Reshaping a nanobody against a (2Fe-2S) ferredoxin domain

The starting design is a 122-residue nanobody that sits with all three CDR loops against a (2Fe-2S) ferredoxin domain-containing protein from Sphingomonadaceae. Every structure and effect described here is computed by a model, not measured.

Target: MAPQLKRVPSAWTGAVLVCGKCSKKLDGGFGKKGRAPLARMLRKIMGLKKGRKATLGVVETRCLGLCPRDAVAMIDGRAPGTWLVVPRGADVVELAARLEQERSGGAGPVDAS

Starting nanobody: QVQLVESGGGLVQPGGSLRLSCAASGFTSSILRMGWYRQAPGKQRELVARFNIDGNIKYADSVKGRFTISGDNAKNTVYLQMNSLKPEDTAVYYCNALDLNGDRPSRLAEYWGQGTQVTVSS

The predicted pose of the binder on its target:
Amino acid sequence: MAPQLKRVPSAWTGAVLVCGKCSKKLDGGFGKKGRAPLARMLRKIMGLKKGRKATLGVVETRCLGLCPRDAVAMIDGRAPGTWLVVPRGADVVELAARLEQERSGGAGPVDAS
Amino acid sequence: QVQLVESGGGLVQPGGSLRLSCAASGFTSSILRMGWYRQAPGKQRELVARFNIDGNIKYADSVKGRFTISGDNAKNTVYLQMNSLKPEDTAVYYCNALDLNGDRPSRLAEYWGQGTQVTVSS
């Protein structure tokens, strides 16, 4: 008999892990006035609902062990073998588009200059 | 039904100016990015300028200082002011929008207009 685990459904189709320590050190760093933390800006841009009703989980984590200067370490849970270093002031709309493109199979043009 | 409609193209002499407009309709959620791409015959489509919802603007190097992208929130319209036009700017100009579609499992959708011709010639 297999172990019984309580299962709780969610709408998450993936998870994105954002280094909380990096975010704290940057004290913002994103958005029009540079005041928004990366995870908050991602949730806003992607229109994510709260909690389990979101289509993508954006989770701030403890230190990931990669401590980039003036940037935030981030992991796309669908491709955990390659981590992302997101510098202060990066284009969060472009980042969101990449995450959606990778999540849905990568078809369609994105500004990849 | 999402639509992007370009206007303002035409024939102009070198050094002249044109203003392109793109009216967006049928969007049910926030438009994250609007912009302009262009394609000359036999060439790949290239970014000209784009404007993100967070205020971030990007221009192609070849148009910096000559072209200005702007928006009118009240009219759901984005504009491209093109000054000091050169024959190299001759192309079909396409409006592009990146939309967040909250009603679908695929959350991000990209839309294109049908294009407007800009010809810079003596």

Numbering is sequential along each chain, and residues are the nanobody's unless marked as the target's. Arg33, Arg50 and Lys58 form salt bridges with the target's Glu94, Asp91 and Asp111, while Leu32, Leu100 and Leu108 rest on its helices. Each mutant is compared with the parent, the best design so far.

What does L32V + K58D + L100P + P105Q do? Leu32 and Leu100 lie on target Ile45 and Met46, Lys58 pairs with target Asp111, and Pro105 grazes target Arg103. Prediction: affinity falls, and the model cannot place the mutant reliably. Asp58 may repel its former partner, and proline may distort CDR3.

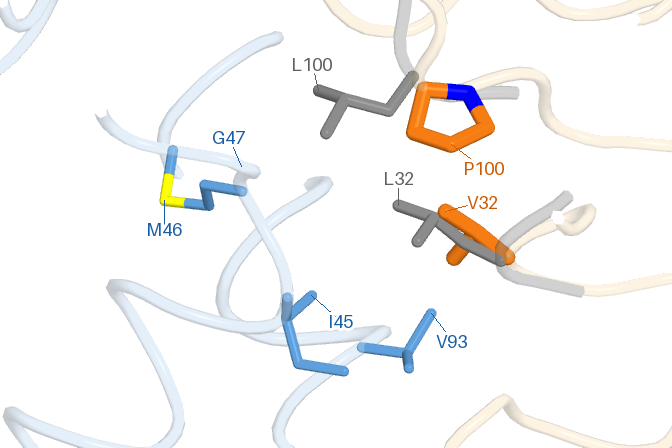
L100P and L32V near target Ile45 and Met46, overlaid on the parent's pose, with old side chains gray, new ones orange and target residues blue. Here and below, any dashes link polar atoms that lie close in one sampled model; a bond that most other predictions lack is treated as absent in the text.

How about R50I + L98E + R107M? Arg50 bridges target Asp91 and Asp111, Leu98 brushes target Val93 and Ala97, and Arg107 leans on target Glu100. Prediction: binding is weaker, with no dependable pose. Removing two positive charges and adding a negative one probably suits this acidic patch poorly.

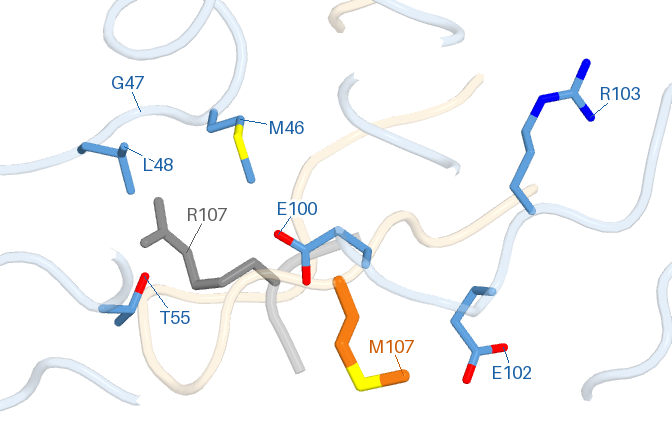
R107M near target Glu100 and Arg103.

What happens with L32W + D54S + K58Q + E110Y? Leu32 contacts target Ile45 and Lys58 target Asp111. Asp54 skims target Lys32 and Met41, and Glu110 target Val110. Prediction: affinity decreases and the placement is uncertain. Tryptophan's bulk or the lost lysine charge could be responsible.

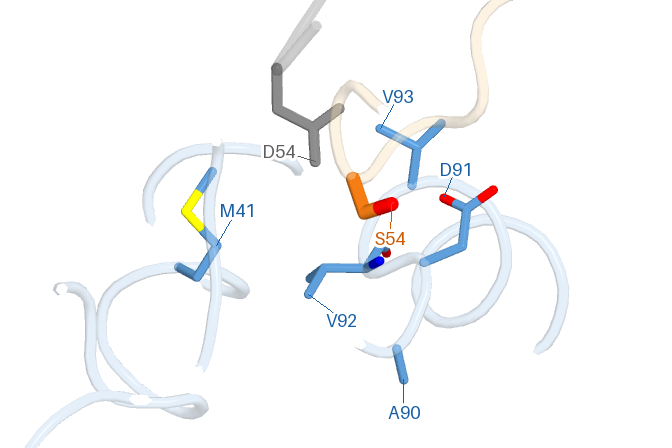
D54S near target Met41 and Asp91, overlaid on the parent's pose.

Does R33K + L100I + R107S change anything? The outgoing residues meet target Glu94, Met46 and Glu100, respectively. Prediction: affinity is lower, without a trustworthy pose. Two substitutions are conservative, so either side-chain shape matters or Arg107 is missed.

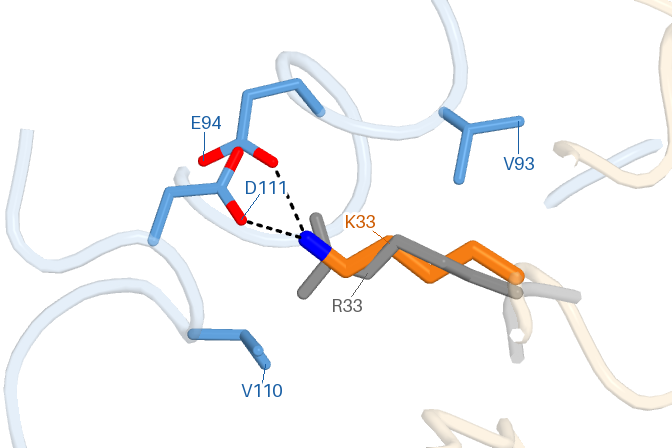
R33K near target Val93 and Glu94.

What of R33E + N52A + L100I + L108K? Arg33 pairs with target Glu94, and Asn52 hydrogen-bonds to target Asp91 and touches Val93. Leu100 covers target Met46, and Leu108 target Ala97 and Glu100. Prediction: binding is impaired, and no clear pose emerges. Glu33 would face a like charge, and alanine cannot supply asparagine's side-chain hydrogen bond.

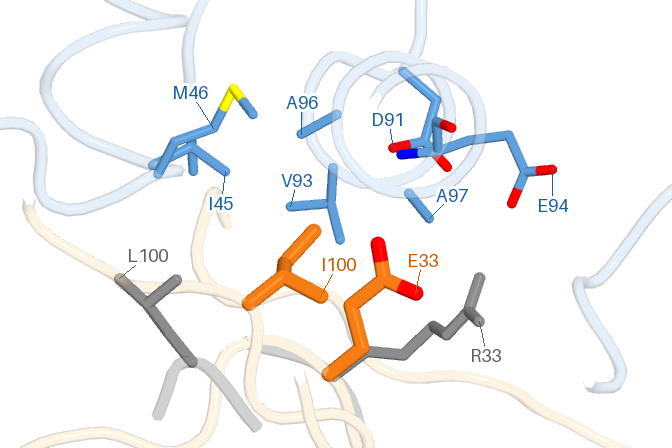
L100I and R33E near target Met46 and Glu94, overlaid on the parent's pose.

And R33L + L100I + L108N? This again replaces the partners of target Glu94, Met46 and the Ala97 region. Prediction: affinity falls, leaving the pose unresolved. Altering both CDR3 leucines may spoil their nonpolar fit against the helices.

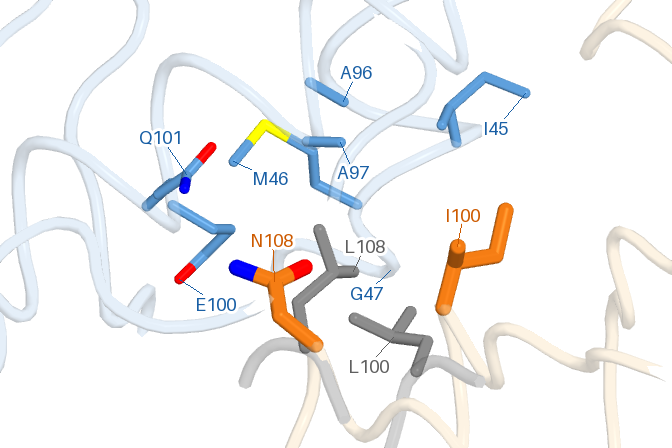
L100I and L108N near target Met46 and Ala97, overlaid on the parent's pose.

Where does R33Q + S106P + A109I + E110Y lead? Arg33 holds the bridge to target Glu94, Ser106 and Ala109 make no lasting contact, and Glu110 only skims target Val110. Prediction: affinity rises sharply, and this mutant becomes the parent.

The nanobody shifts. Ile109 lies against target Val110 and Ala112, while Tyr110 rests on target Pro109 and makes backbone-to-backbone hydrogen bonds with Val110 and Ala112. Gln33 lightly touches target Val93, and Pro106 target Gly47 and Arg103. Leu32 loosens from target Ile45, but Leu98 gains target Pro109, and Asp54 engages target Gly31 and Lys32.

CDR3 now pairs with the target's C-terminal tail much like a neighboring strand, which plausibly explains the gain. The Arg33 bridge appears dispensable here. No single substitution earns the credit, and E110Y also featured in an earlier mutant that lost ground.

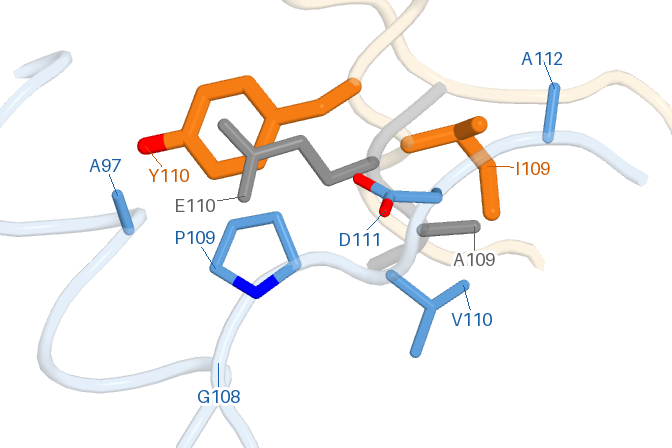
E110Y and A109I beside target Pro109, Val110 and Ala112.

What follows from D54Y + I57T + R104P? Asp54 touches target Gly31 and hydrogen-bonds to the backbone of target Lys32, while Ile57 and Arg104 have no regular partner. Prediction: binding is stronger, so all three are carried into a new parent. Tyr54 spreads across target Gly31, Lys32, Met41, Ile45 and Val93, and Gln33 settles onto Val93. Thr57 and Pro104 stay clear of the target, so the likeliest cause is the aromatic ring covering a largely nonpolar patch.

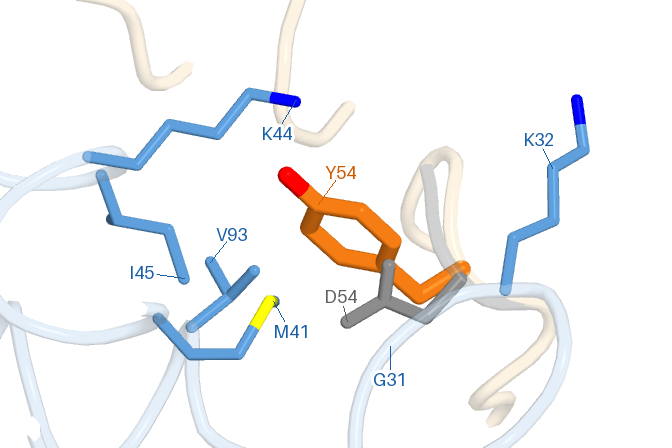
D54Y among target Gly31, Lys32, Met41, Ile45 and Val93.

How does L32A + Y54D + N56H + P106L fare? Leu32 grazes target Ile45 and Val93, and Tyr54 covers its patch. Asn56 lies on target Asp91, and Pro106 on target Gly47. Prediction: affinity is much lower. Asp54 and His56 find hydrogen bonds to the target's backbone, but Asp54 sits near the like charge of target Asp91, and Leu100 leaves target Met46. The new polar bonds apparently cannot replace the lost nonpolar cover.

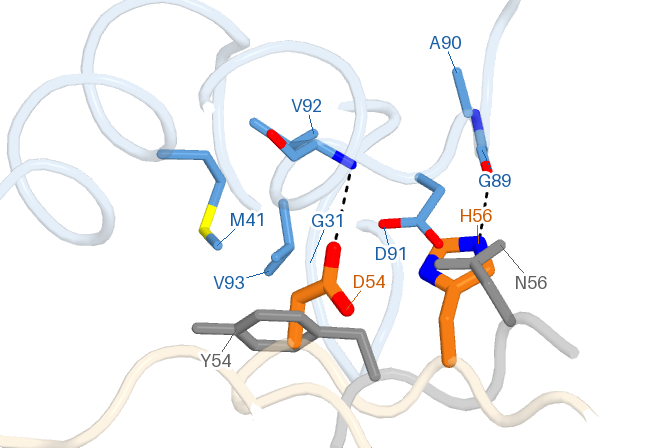
Y54D and N56H near target Gly89, Asp91 and Val92.

What comes of S30E + I31P + D103G? None of the three old residues contacts the target consistently. Prediction: affinity is essentially unchanged, and the parent stays. The replacements make no steady contact either, which probably explains the tolerance.

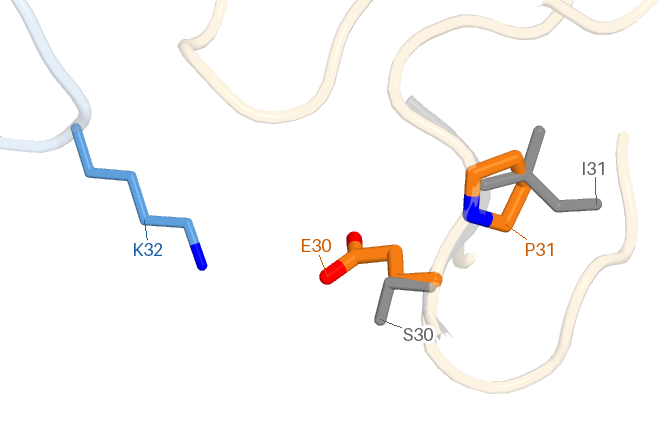
S30E and I31P, with target Lys32.

What about Q33M + P106D + Y110L + Y111M? The old residues rest on target Val93, Gly47, Pro109 and Ala112, in that order. Prediction: affinity decreases steeply. Leu110 and Met111 still touch the tail, but the backbone bond to target Ala112 is gone. Met33 and Asp106 give up close packing, and Arg107 loses a hydrogen bond to target Ser104. Several small losses seem to add up.

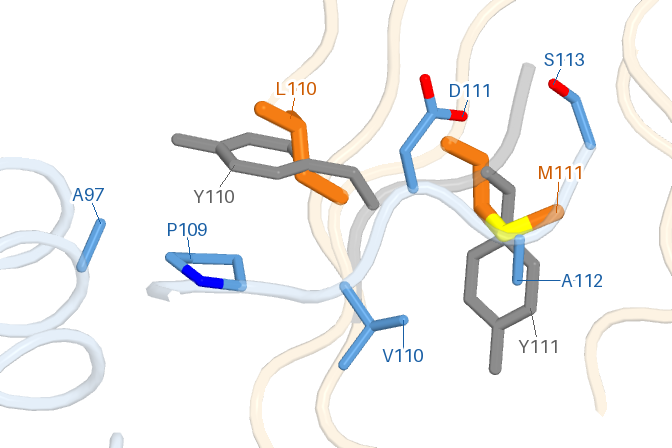
Y110L and Y111M along target Pro109 to Ala112.

What is the effect of I53V + L98I + L108N + Y110F? Ile53 brushes target Lys32. Leu98, Leu108 and Tyr110 all meet target Pro109, with Leu108 also reaching target Ala96 and Glu100. Prediction: binding is far weaker. The pose moves, Asn108 has no stable contact, and Ile98 turns to target Ala97. Phe110 still touches Pro109 but lacks the backbone bonds. Breaking up the nonpolar cluster around that proline may unseat the tail, so the missing hydroxyl cannot be singled out.

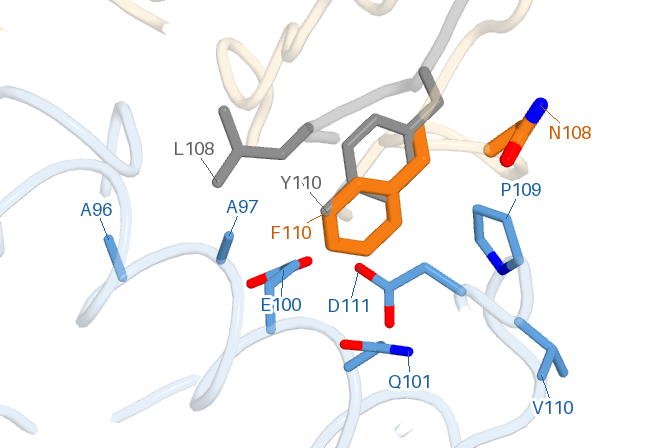
Y110F and L108N near target Ala97, Gln101 and Pro109.

How does N52G + L98F + R107N + I109L compare? Asn52 bonds to target Asp91, and Arg107 to target Glu100 and Ser104, while Leu98 and Ile109 hold the tail. Prediction: affinity drops heavily, with no credible pose. Glycine and the shorter Asn107 probably cannot reach those polar partners.

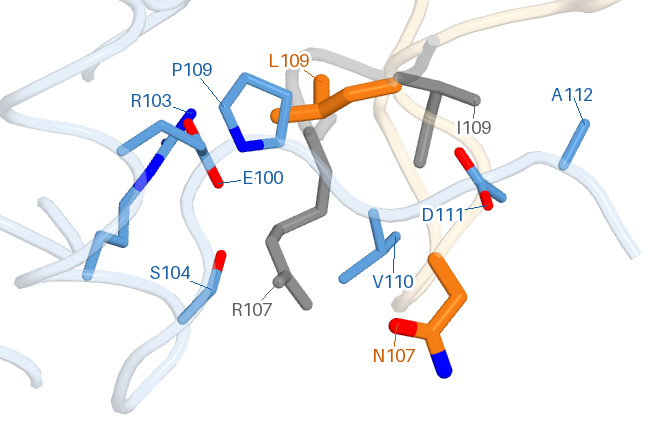
I109L and R107N near target Val110 and Glu100, overlaid on the parent's pose.

What does L32F + L100F + Y110T bring? Leu32 skims target Ile45 and Val93, Leu100 sits on target Met46, and Tyr110 lines the tail. Prediction: binding is badly impaired, and the model finds no settled arrangement. The phenylalanines may crowd the helices, while threonine offers target Pro109 less surface.

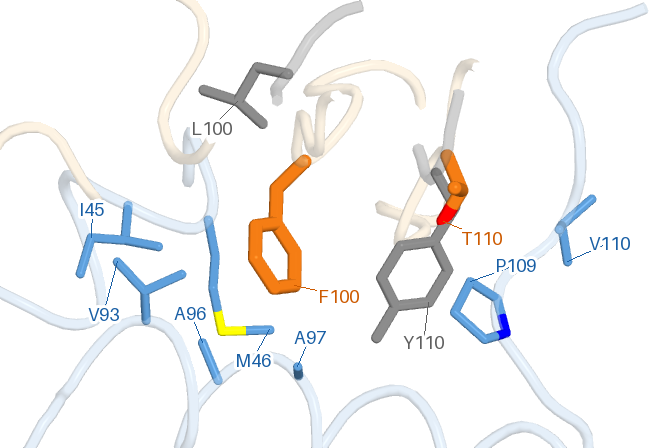
L100F and Y110T near target Met46 and Pro109.

What results from L100D + I109N + Y110G? These positions cover target Met46 and the tail from Pro109 to Ala112. Prediction: affinity is far lower and the pose indeterminate. Three hydrophobic contacts are given up together, and glycine's flexibility may also discourage backbone pairing.

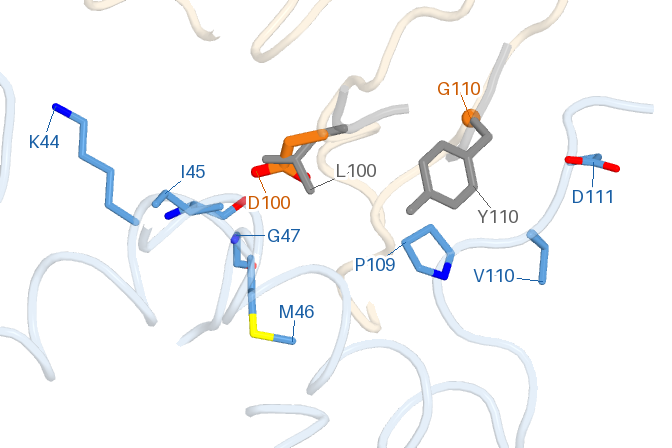
L100D and Y110G near target Met46 and Pro109, overlaid on the parent's pose.

And N52H + Y54P + L100I? Asn52 meets target Asp91 and Val93, Tyr54 the patch around target Met41, and Leu100 target Met46. Prediction: binding weakens greatly, without a reliable pose. Proline cannot span the same area as tyrosine and may bend CDR2.

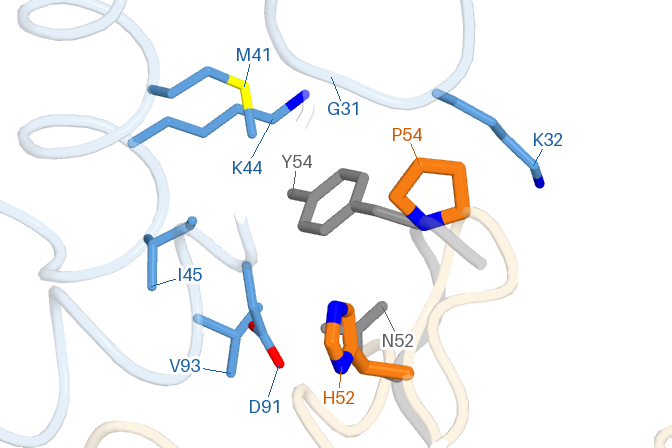
Y54P and N52H near target Met41, Asp91 and Val93, overlaid on the parent's pose.

How does L108F + I109A + Y110E behave? Leu108 lies on target Ala96, Glu100 and Pro109, and its two neighbors run along the tail. Prediction: affinity falls sharply. Phe108 moves toward target Ile45 and Ala97, Ala109 loses contact, and Glu110 only grazes the tail, with no backbone bonds. Restoring these two starting residues appears to undo the pairing, though Phe108 may contribute.

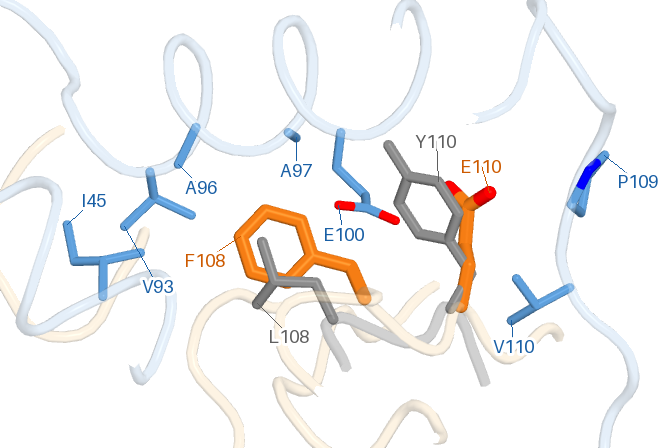
L108F and Y110E near target Ile45, Ala97 and Pro109.

What happens under L32V + R50K + Y54D + L100Y? Leu32 brushes target Ile45 and Val93, Arg50 now bridges target Glu94, Tyr54 fills its patch, and Leu100 touches target Met46. Prediction: affinity decreases markedly, and no pose is convincing. Losing the ring at 54 is again a plausible cause, alongside extra bulk at 100.

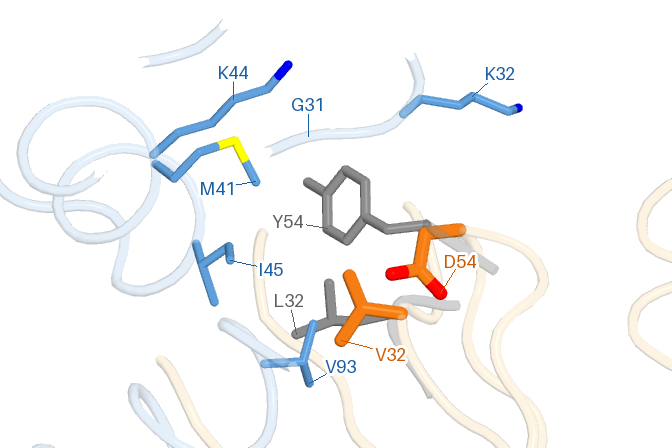
Y54D and L32V near target Met41, Ile45 and Val93, overlaid on the parent's pose.

The best design overall carries R33Q + D54Y + I57T + R104P + S106P + A109I + E110Y. Its predicted binding is far stronger than the starting design's, though the modelled interface is only moderately confident.

Final nanobody: QVQLVESGGGLVQPGGSLRLSCAASGFTSSILQMGWYRQAPGKQRELVARFNIYGNTKYADSVKGRFTISGDNAKNTVYLQMNSLKPEDTAVYYCNALDLNGDPPPRLIYYWGQGTQVTVSS

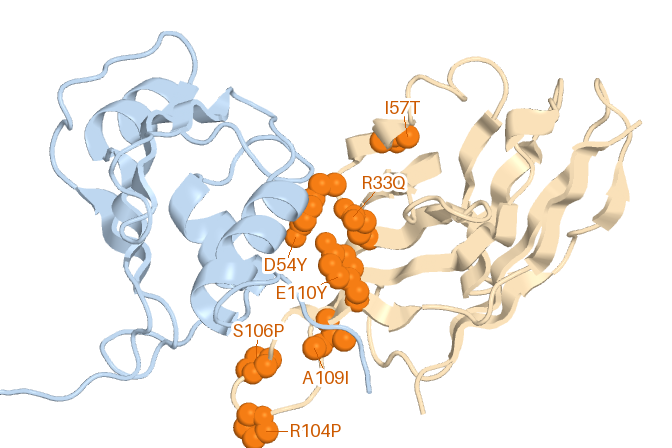
The final complex, with the target pale blue, the nanobody pale orange and the side chains that differ from the start as orange spheres.

The predictions favor a CDR3 that runs along the target's tail. That means Ile109 and Tyr110 for nonpolar packing and backbone pairing, Leu98 and Leu108 around target Pro109, and Tyr111 and framework Trp112 at target Ala112 and Asp111. They also favor an aromatic ring at 54 over target Met41, Ile45 and Val93, and leucine at 100 on target Met46. Every mutant replacing that leucine has lower predicted affinity, although none changes it alone.

Around these, the preferred design keeps Gln33 on target Val93, Pro106 on target Gly47, Asn52 bonded to target Asp91, and Arg50 and Arg107 paired with target Glu94 and Glu100. Positions 30, 31 and 103 look tolerant. The predictions argue against acidic residues at 54, 100 or 110, and against small or polar ones at 108 to 110. Since substitutions always come in groups, each preference for a single position remains an inference.